The target is the lasso peptide biosynthesis B2 protein from Sphingomonadales, or possibly one domain of it: MLARPFNVIRKLLGGARWAFEATIMLAAARFLIKFVPFRYWRKWLGDVAESSGPFHQNEKLDPDRARFVGIWVRRAAGKVPFDAVCLPQAMAGRWMLKRRGLAGRITIGARANDDDRNALFHAWLMHGDQCLTGQHERDTYKAFVRSEPQS

The starting binder is this nanobody, numbered sequentially along its chain: EVQLVESGGGLVQAGDSLRLSCTASGRTSDIFANAWFRQAPGKEREFVSVISRSFGFTDYADSVRGRFSISADSAKNTVYLQMNSLKPEDTAVYYCAVYTGFRFDNFRLRPTADHWGQGTQVTVSS

In silico complex, binder last:
């Protein structure tokens, strides 16, 4: 049984759209982090500090679509000509989830003293209990218990 | 752009408590995290505690966990470090730091502290 040409074209277009979106979101995140003072883009993190608000209550869990977002963000991050590490990946993924009405929470962990005696931060993107980006070294960081205001 | 003023250091006896304060002024809306570091004589500066109201987390170095508590009063732009059950090993200059920037590596975000206070001496006698 031969596959129909329109099905192949739709799959190629779908993949290309995902790759383009992830690349644009990574570039936007990298630009904000590098060049824009935090006060202007902090709210674009998807209300990481305010993730328990009413707006977030309307977002859905869809593990398969969320996993696909994570795959394309990580794939694009390996191909872009700029550094797209944990925070840009988490931001890009969060924005892609939000555009699809899907729940996403950027989780920040910190630990003392790696190589330079500064606090080290690591960011990863969660969809429910599923980690979409930033899974590397997550277990070596203390995730904060309160990623959102307590009621 | 951001100025930090530390206070609350002093000389205390082992087992005592002490509260350090760090008040920020200037463009405080750019701060995503506040931290305390300390440097004992002849040792490297080490992390003590961190708080982020922006990301809703706190953390502590293992050597102070359970004894020290970090908190913030955003109305006063002030971060506190409550130090309980002090030991002579806690003797150090304590520095307040703020994070507004990020350093990148392949797999981690490593925010650099952008501004540091002048330090406040804490001395714990036996």
């Amino acid at each position: 049984m031969l596959a129909r040409p329109f099905n192949v074209i739709r799959k190629l277009l779908g993949g290309a759209r995902w790759a383009f979106e992830a690349t644009i979101m990574l570039a936007a995140a990298r630009f904000l982090i590098k060049f824009v003072p935090f006060r202007y883009w902090r709210k674009w993190l998807g209300d990481v500090a305010e993730s328990s608000g009413p707006f977030h209550q309307n977002e859905k869990l869809d593990p398969d679509r969320a996993r696909f977002v994570g795959i394309w963000v990580r794939r694009a991050a390996g191909k872009v000509p700029f550094d797209a590490v944990c925070l840009p990946q988490a931001m890009a993924g969060r924005w892609m989830l939000k555009r699809r009405g899907l729940a996403g929470r950027i989780t920040i962990g910190a630990r003392a003293n790696d190589d330079d005696r500064n606090a080290l931060f690591h960011a990863w993107l969660m969809h429910g209990d599923q980690c979409l980006t930033g899974q590397h070294e997550r277990d070596t960081y203390k995730a904060f218990v309160r990623s959102e205001p307590q009621s | 752009e951001v100025q930090l003023v530390e206070s609350g250091g002093g000389l205390v006896q082992a087992g005592d408590s002490l509260r350090l304060s760090c008040t920020a002024s200037g463009r405080t809306s750019d701060i995503f995290a506040n931290a305390w570091f300390r440097q004992a004589p002849g040792k490297e500066r080490e992390f003590v505690s961190v708080i982020s109201r922006s990301f809703g987390f706190t953390d502590y170095a293992d050597s102070v966990r359970g004894r020290f508590s970090i908190s913030a009063d955003s109305a006063k732009n002030t971060v506190y470090l409550q130090m309980n059950s002090l030991k002579p090993e806690d003797t150090a200059v304590y520095y307040c730091a703020v994070y507004t920037g990020f350093r990148f590596d392949n797999f981690r975000l490593r925010p650099t502290a952008d501004h540091w206070g002048q330090g406040t001496q804490v001395t714990v006698s036996s």

All structures and binding outcomes described here come from computation, and none has been measured.

The first step makes F55S in the binder's CDR2, and predicted affinity is lower than for the starting design. The phenylalanine rests against target F38, L45, V48 and I108, an entirely hydrophobic group. With serine, the model finds no convincing placement for the nanobody. A small polar side chain probably leaves that surface uncovered. The starting design remains the incumbent, the design on which the next mutation is made.

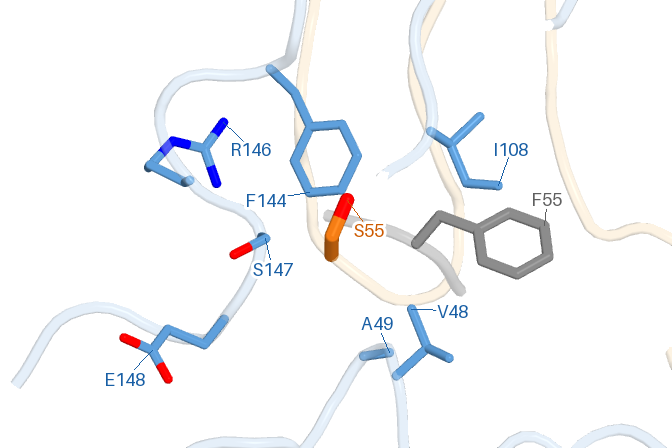
F55S is overlaid on the incumbent's pose, with the old side chain gray, the new one orange and target residues, including V48, I108 and F144, blue. Here and below, any dashes link polar atoms that lie close in one sampled model; some don't hold up in repeat predictions, and the text doesn't count them.

Next door in CDR2, G56D comes out behind in the prediction and is dropped. The glycine only grazes target F144, R146 and S147, and the aspartate variant has no reliable docked structure. Although target R146 could in principle pair with an acid, there may be too little room for a side chain, or the loop may depend on glycine's backbone freedom.

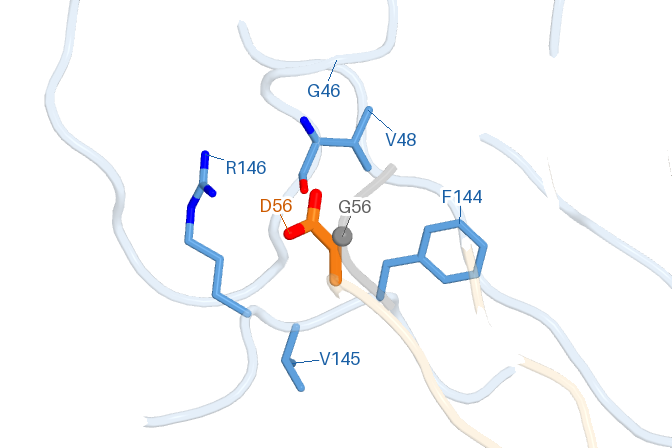
G56D is shown near target V48, F144 and R146.

In CDR3, F102L is predicted to be deleterious. Binder F102 lies against target I33, W41 and L87, and once it becomes leucine the binding geometry is uncertain. Leucine is still hydrophobic, so the loss suggests that this patch needs the breadth or flat face of an aromatic ring. F102 stays.

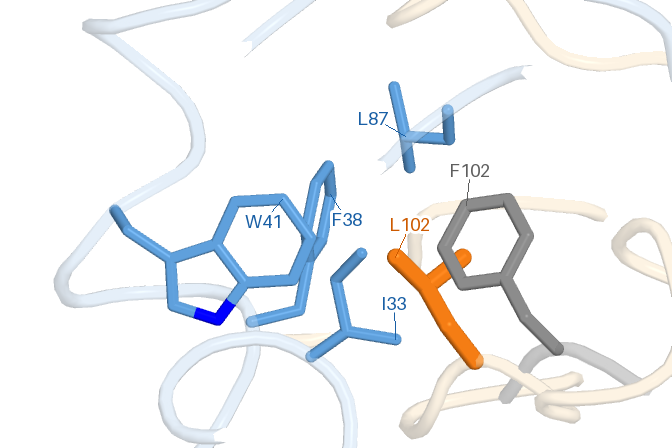
F102L appears with target I33, F38, W41 and L87.

With D30N in CDR1, computed binding goes down. The incumbent's aspartate forms a salt bridge with target R39, while the variant cannot be placed with confidence. Asparagine has nearly the same size and shape but is neutral, which points to the negative charge as the useful feature. The mutation is discarded.

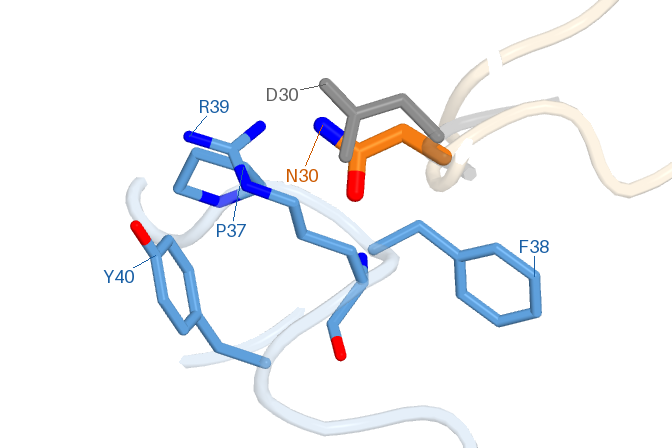
D30N is superimposed on the incumbent's pose beside target P37, F38, R39 and Y40.

Back in CDR2, F55V is expected to reduce affinity and is not kept. No dependable complex emerges to show what valine does with target F38, L45, V48 and I108, the phenylalanine's partners. Valine suits them chemically, but it is short and branches close to the backbone. Hydrophobic character without reach appears to be insufficient here.

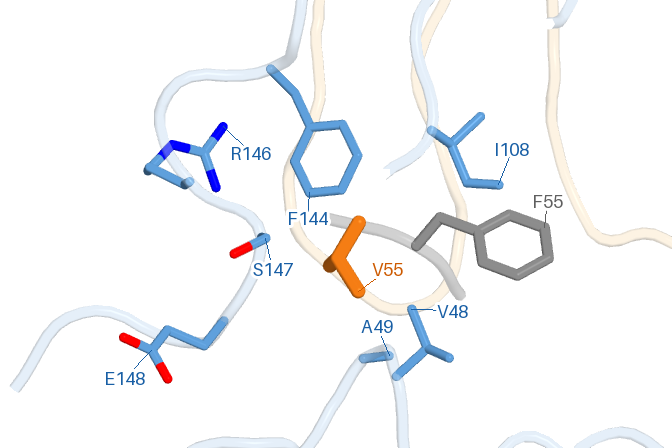
F55V is laid onto the incumbent's pose near target V48, I108 and F144.

The next step, D30Q in CDR1, also lowers predicted affinity. Glutamine is longer than aspartate and can form hydrogen bonds, but it cannot reproduce the salt bridge to target R39, and the model is unsure how this variant docks. Neutral amides of two lengths now fall short, strengthening the inference that charge matters. The incumbent keeps D30.

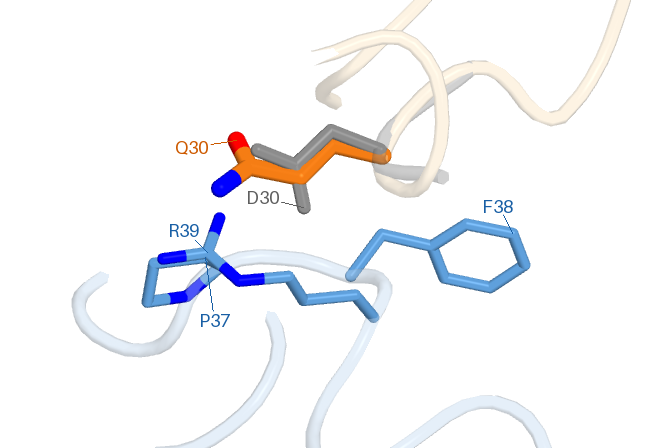
D30Q is overlaid on the incumbent's pose next to target P37, F38 and R39.

F102Y in CDR3 comes out behind the incumbent in the prediction. Tyrosine preserves the ring that meets target I33, W41 and L87, yet the variant lacks a well-defined binding mode. Its hydroxyl may crowd the patch or be buried without a partner. Together with the leucine result, this suggests a preference for a plain aromatic ring, and phenylalanine is retained.

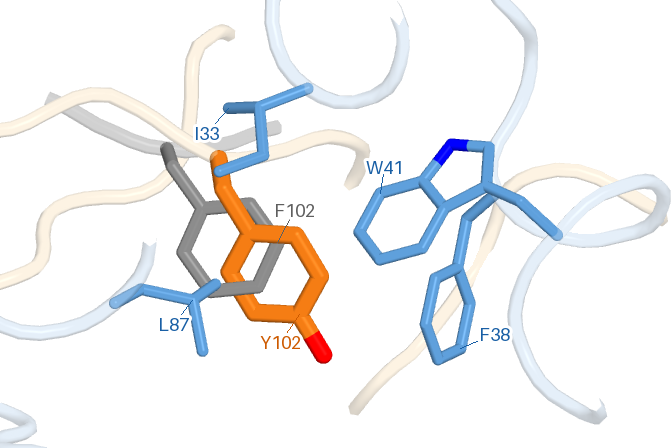
F102Y is drawn among target I33, F38, W41 and L87.

Further along CDR3, F107N is predicted to be neutral. The phenylalanine makes only glancing contact with target V85, C86 and H122, and asparagine similarly skims target D83 and V85. Elsewhere, binder A33 gains packing with target F121, and binder R110 forms a salt bridge with target D116. In exchange, binder F37 leaves target N118, and binder Y99 loses both its hydrogen bond to the target A119 backbone and its contact with target F121. A ring so lightly engaged seems replaceable, but with no clear gain the incumbent stands.

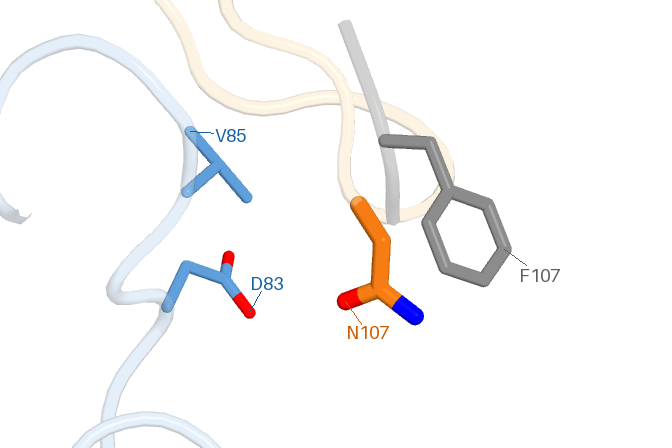
F107N is shown by target D83 and V85, with the incumbent laid onto the variant's pose.

Computed binding goes down with F55Y in CDR2, so the incumbent is unchanged. The only addition is a hydroxyl on the ring that contacts target F38, L45, V48 and I108, but the resulting complex is too uncertain to interpret. Aromaticity alone does not seem enough, and the extra length or polarity at the tip probably fits these nonpolar partners poorly.

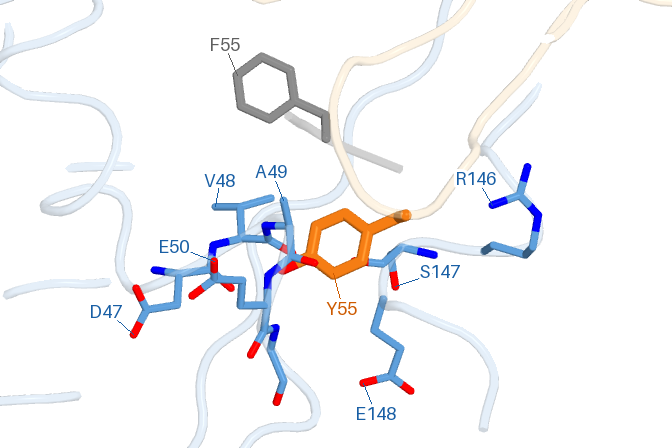
F55Y is superimposed on the incumbent's pose near target D47, V48, E50 and R146.

At the same position, F55N is predicted to be deleterious and is set aside. A short polar amide replaces the ring on the target's hydrophobic patch, and no trustworthy pose results. Serine, valine, tyrosine and asparagine are all consistent with one reading: binder position 55 needs a side chain that is both large and wholly nonpolar.

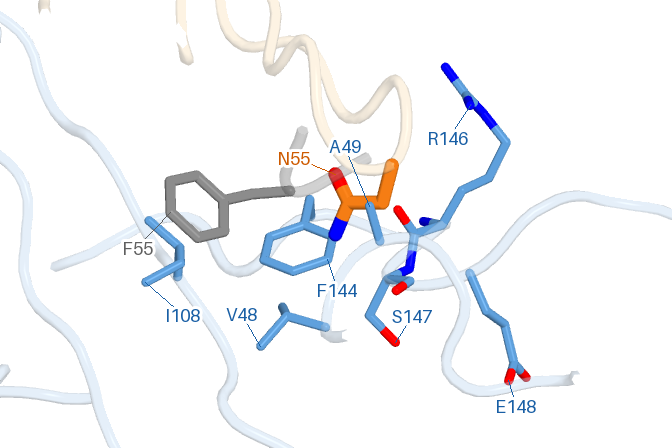
F55N is overlaid on the incumbent's pose with target V48, I108 and F144.

For R110V in CDR3, predicted affinity is lower. The arginine leans on target L120, presumably through the hydrocarbon part of its long side chain, whereas the valine variant's position on the target is unresolved. Valine may be too short to keep that contact. It also removes a positive charge near an acidic target loop containing D114 and D116, and this step cannot separate the two effects. R110 is retained.

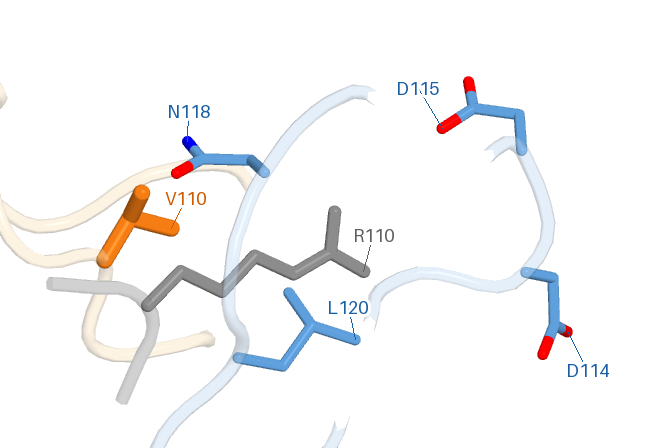
R110V appears beside target D114, D115, N118 and L120.

F32V in CDR1 comes out far ahead in the prediction. Valine touches the same target residues as the phenylalanine did, F38 and F121, but the nanobody shifts its seat. Binder A33 now meets target F121, binder V50 meets target A110, and binder S52 forms a hydrogen bond to the backbone of target I108. Binder S54 and F55 lose contact with target F38, as does binder F37 with target N118. A plausible explanation is that the bulky ring held the binder out of a better fit, which a compact hydrophobic residue allows. The F32V design becomes the incumbent.

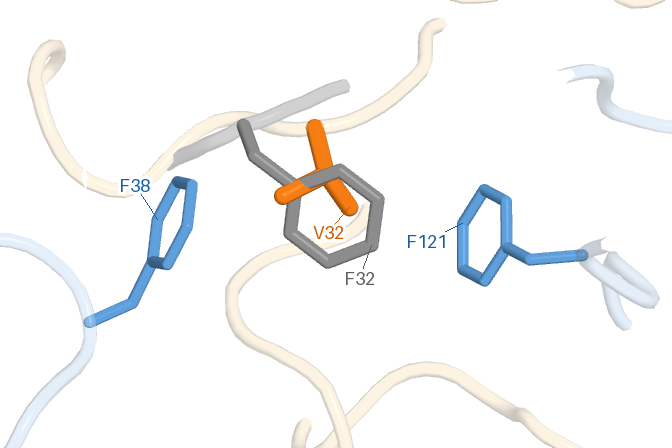
F32V is shown with target F38 and F121.

On this new background, S52G in CDR2 is expected to reduce affinity sharply. The serine hydrogen-bonds to the target I108 backbone and sits against target G109. Glycine has no side chain to offer either, and the model no longer settles on a credible complex. The size of the loss suggests that this small polar residue helps position CDR2 along the target strand, though added loop flexibility could also contribute. S52 stays.

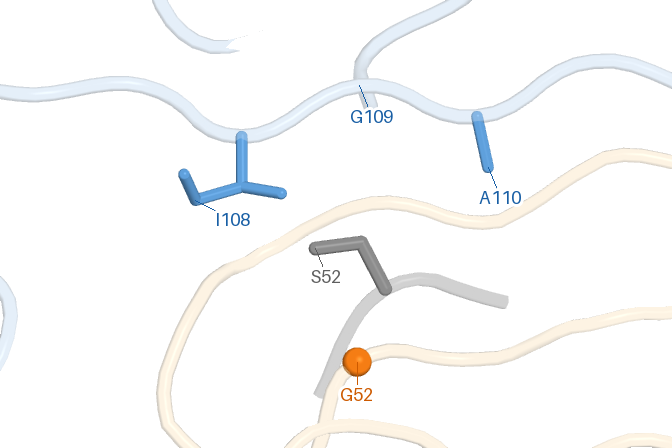
S52G is drawn alongside target I108, G109 and A110.

The neighbouring mutation R53L gives lower predicted affinity than the incumbent and is not carried forward. The arginine has no consistent partner on the target, and leucine merely brushes target E50, so direct contacts explain little. Binder F55 gains target F38, and binder F57 exchanges target W124 for A110. Meanwhile, binder V50 loses target A110, and the hydrogen bond from binder S52 to target I108 disappears. The cost may therefore be indirect, through a change in how CDR2 sits.

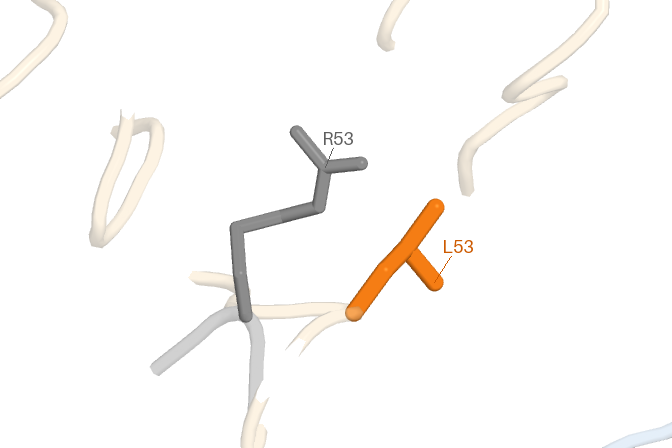
R53L is shown with no target residue near enough to be drawn.

With L109I in CDR3, computed binding goes down steeply. The leucine packs against target C86, L87 and F121, and its backbone hydrogen-bonds to that of F121. Isoleucine keeps the bond and the contacts with L87 and F121, but trades target C86 for H122. Binder F104 loses target R30 and gains L87, while binder F107 and P111 lose target D83 and A119, respectively. Moving the side-chain branch closer to the backbone seems to disturb packing across the loop, even though size and hydrophobicity are conserved. The incumbent keeps leucine.

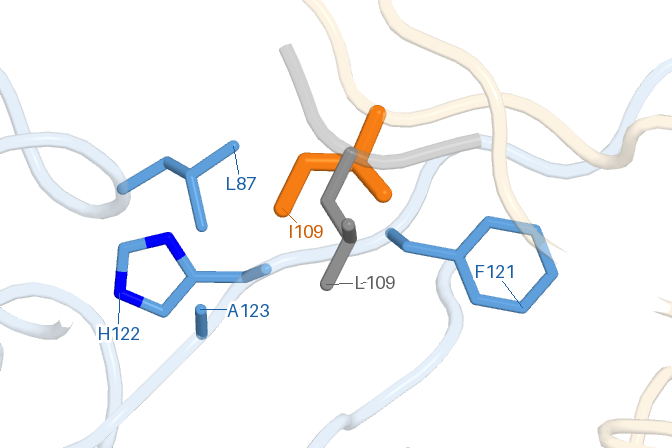
L109I appears with target L87, F121, H122 and A123, with the incumbent laid onto the variant's pose.

F55Y, now made in the design carrying V32, is predicted to be strongly deleterious. In this incumbent the phenylalanine lies against target S51, T107 and I108, and tyrosine again leaves the docking in doubt. Even with more polar neighbours, the hydroxyl apparently finds no suitable space or partner. The preference for phenylalanine holds in both backgrounds, and the mutation is rejected.

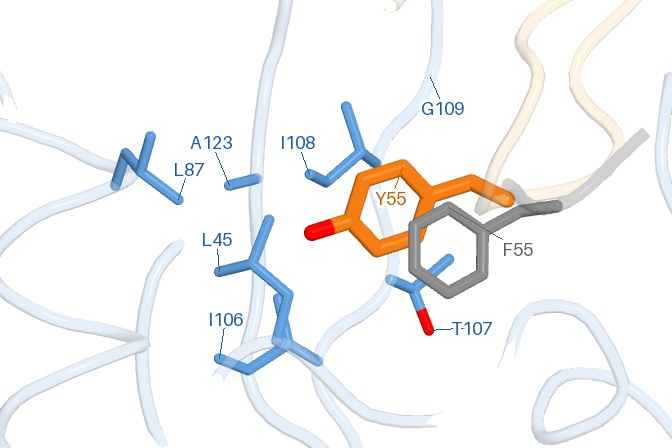
F55Y is overlaid on the incumbent's pose near target L45, I106, T107 and I108.

S29D in CDR1 is expected to enhance affinity. The serine's backbone hydrogen bond to target R42 survives, and aspartate adds packing against target R39. An acid near two arginines is plausibly favourable, although no salt bridge from D29 is modelled. Further away, binder F57 gains target A110 and binder R110 hydrogen-bonds to the target A119 backbone, while binder A33 loses target F121. The mutation joins F32V in the incumbent.

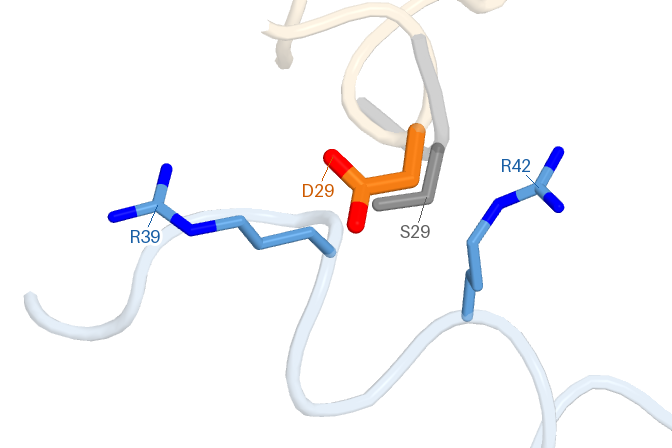
S29D is shown next to target R39 and R42.

The best design overall carries S29D and F32V. Its predicted affinity is far higher than that of the starting nanobody, and its interface is modelled with moderate confidence.

Its sequence is: EVQLVESGGGLVQAGDSLRLSCTASGRTDDIVANAWFRQAPGKEREFVSVISRSFGFTDYADSVRGRFSISADSAKNTVYLQMNSLKPEDTAVYYCAVYTGFRFDNFRLRPTADHWGQGTQVTVSS

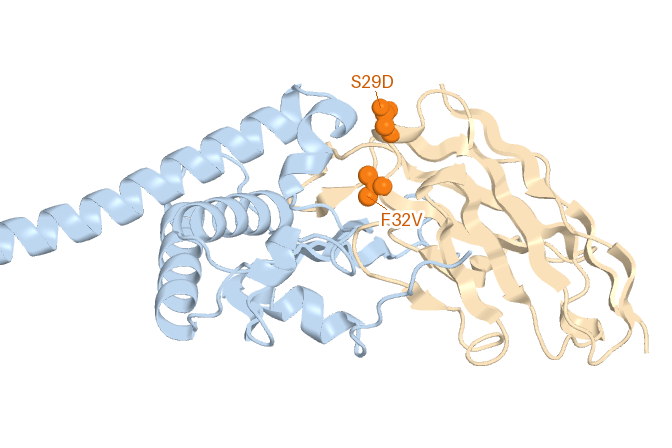
The whole final complex is shown with the target pale blue, the binder pale orange and the side chains changed by S29D and F32V as orange spheres.

For this target, the predictions favor closely fitted hydrophobic side chains supported by a few polar contacts. In the final model, binder F55 covers target F38, L45 and I108, and binder F102 meets target F38, W41, L87, I108 and F121. Both positions do best with phenylalanine among the residues tried. Binder position 109 favors leucine against target C86, L87 and F121, while position 32 does much better with compact valine than with a ring. Binder F57 and F104 also make broad contacts, but their preferences are untested.

Among the polar positions, the predictions favor aspartates at binder 29 and 30, facing the basic patch of target R39 and R42, and serine at binder 52 to bond with the target I108 backbone. They also favor keeping binder R110, which ends up pairing with target D116, along with binder R53 and G56, although those two make little or no direct contact. Binder position 107 is more forgiving and accepts asparagine. The changes to avoid, as computed, are shrinking the rings at binder 55 and 102 or adding a hydroxyl to them, neutralizing binder D30, removing the side chain of binder S52, and treating isoleucine as interchangeable with leucine at binder 109.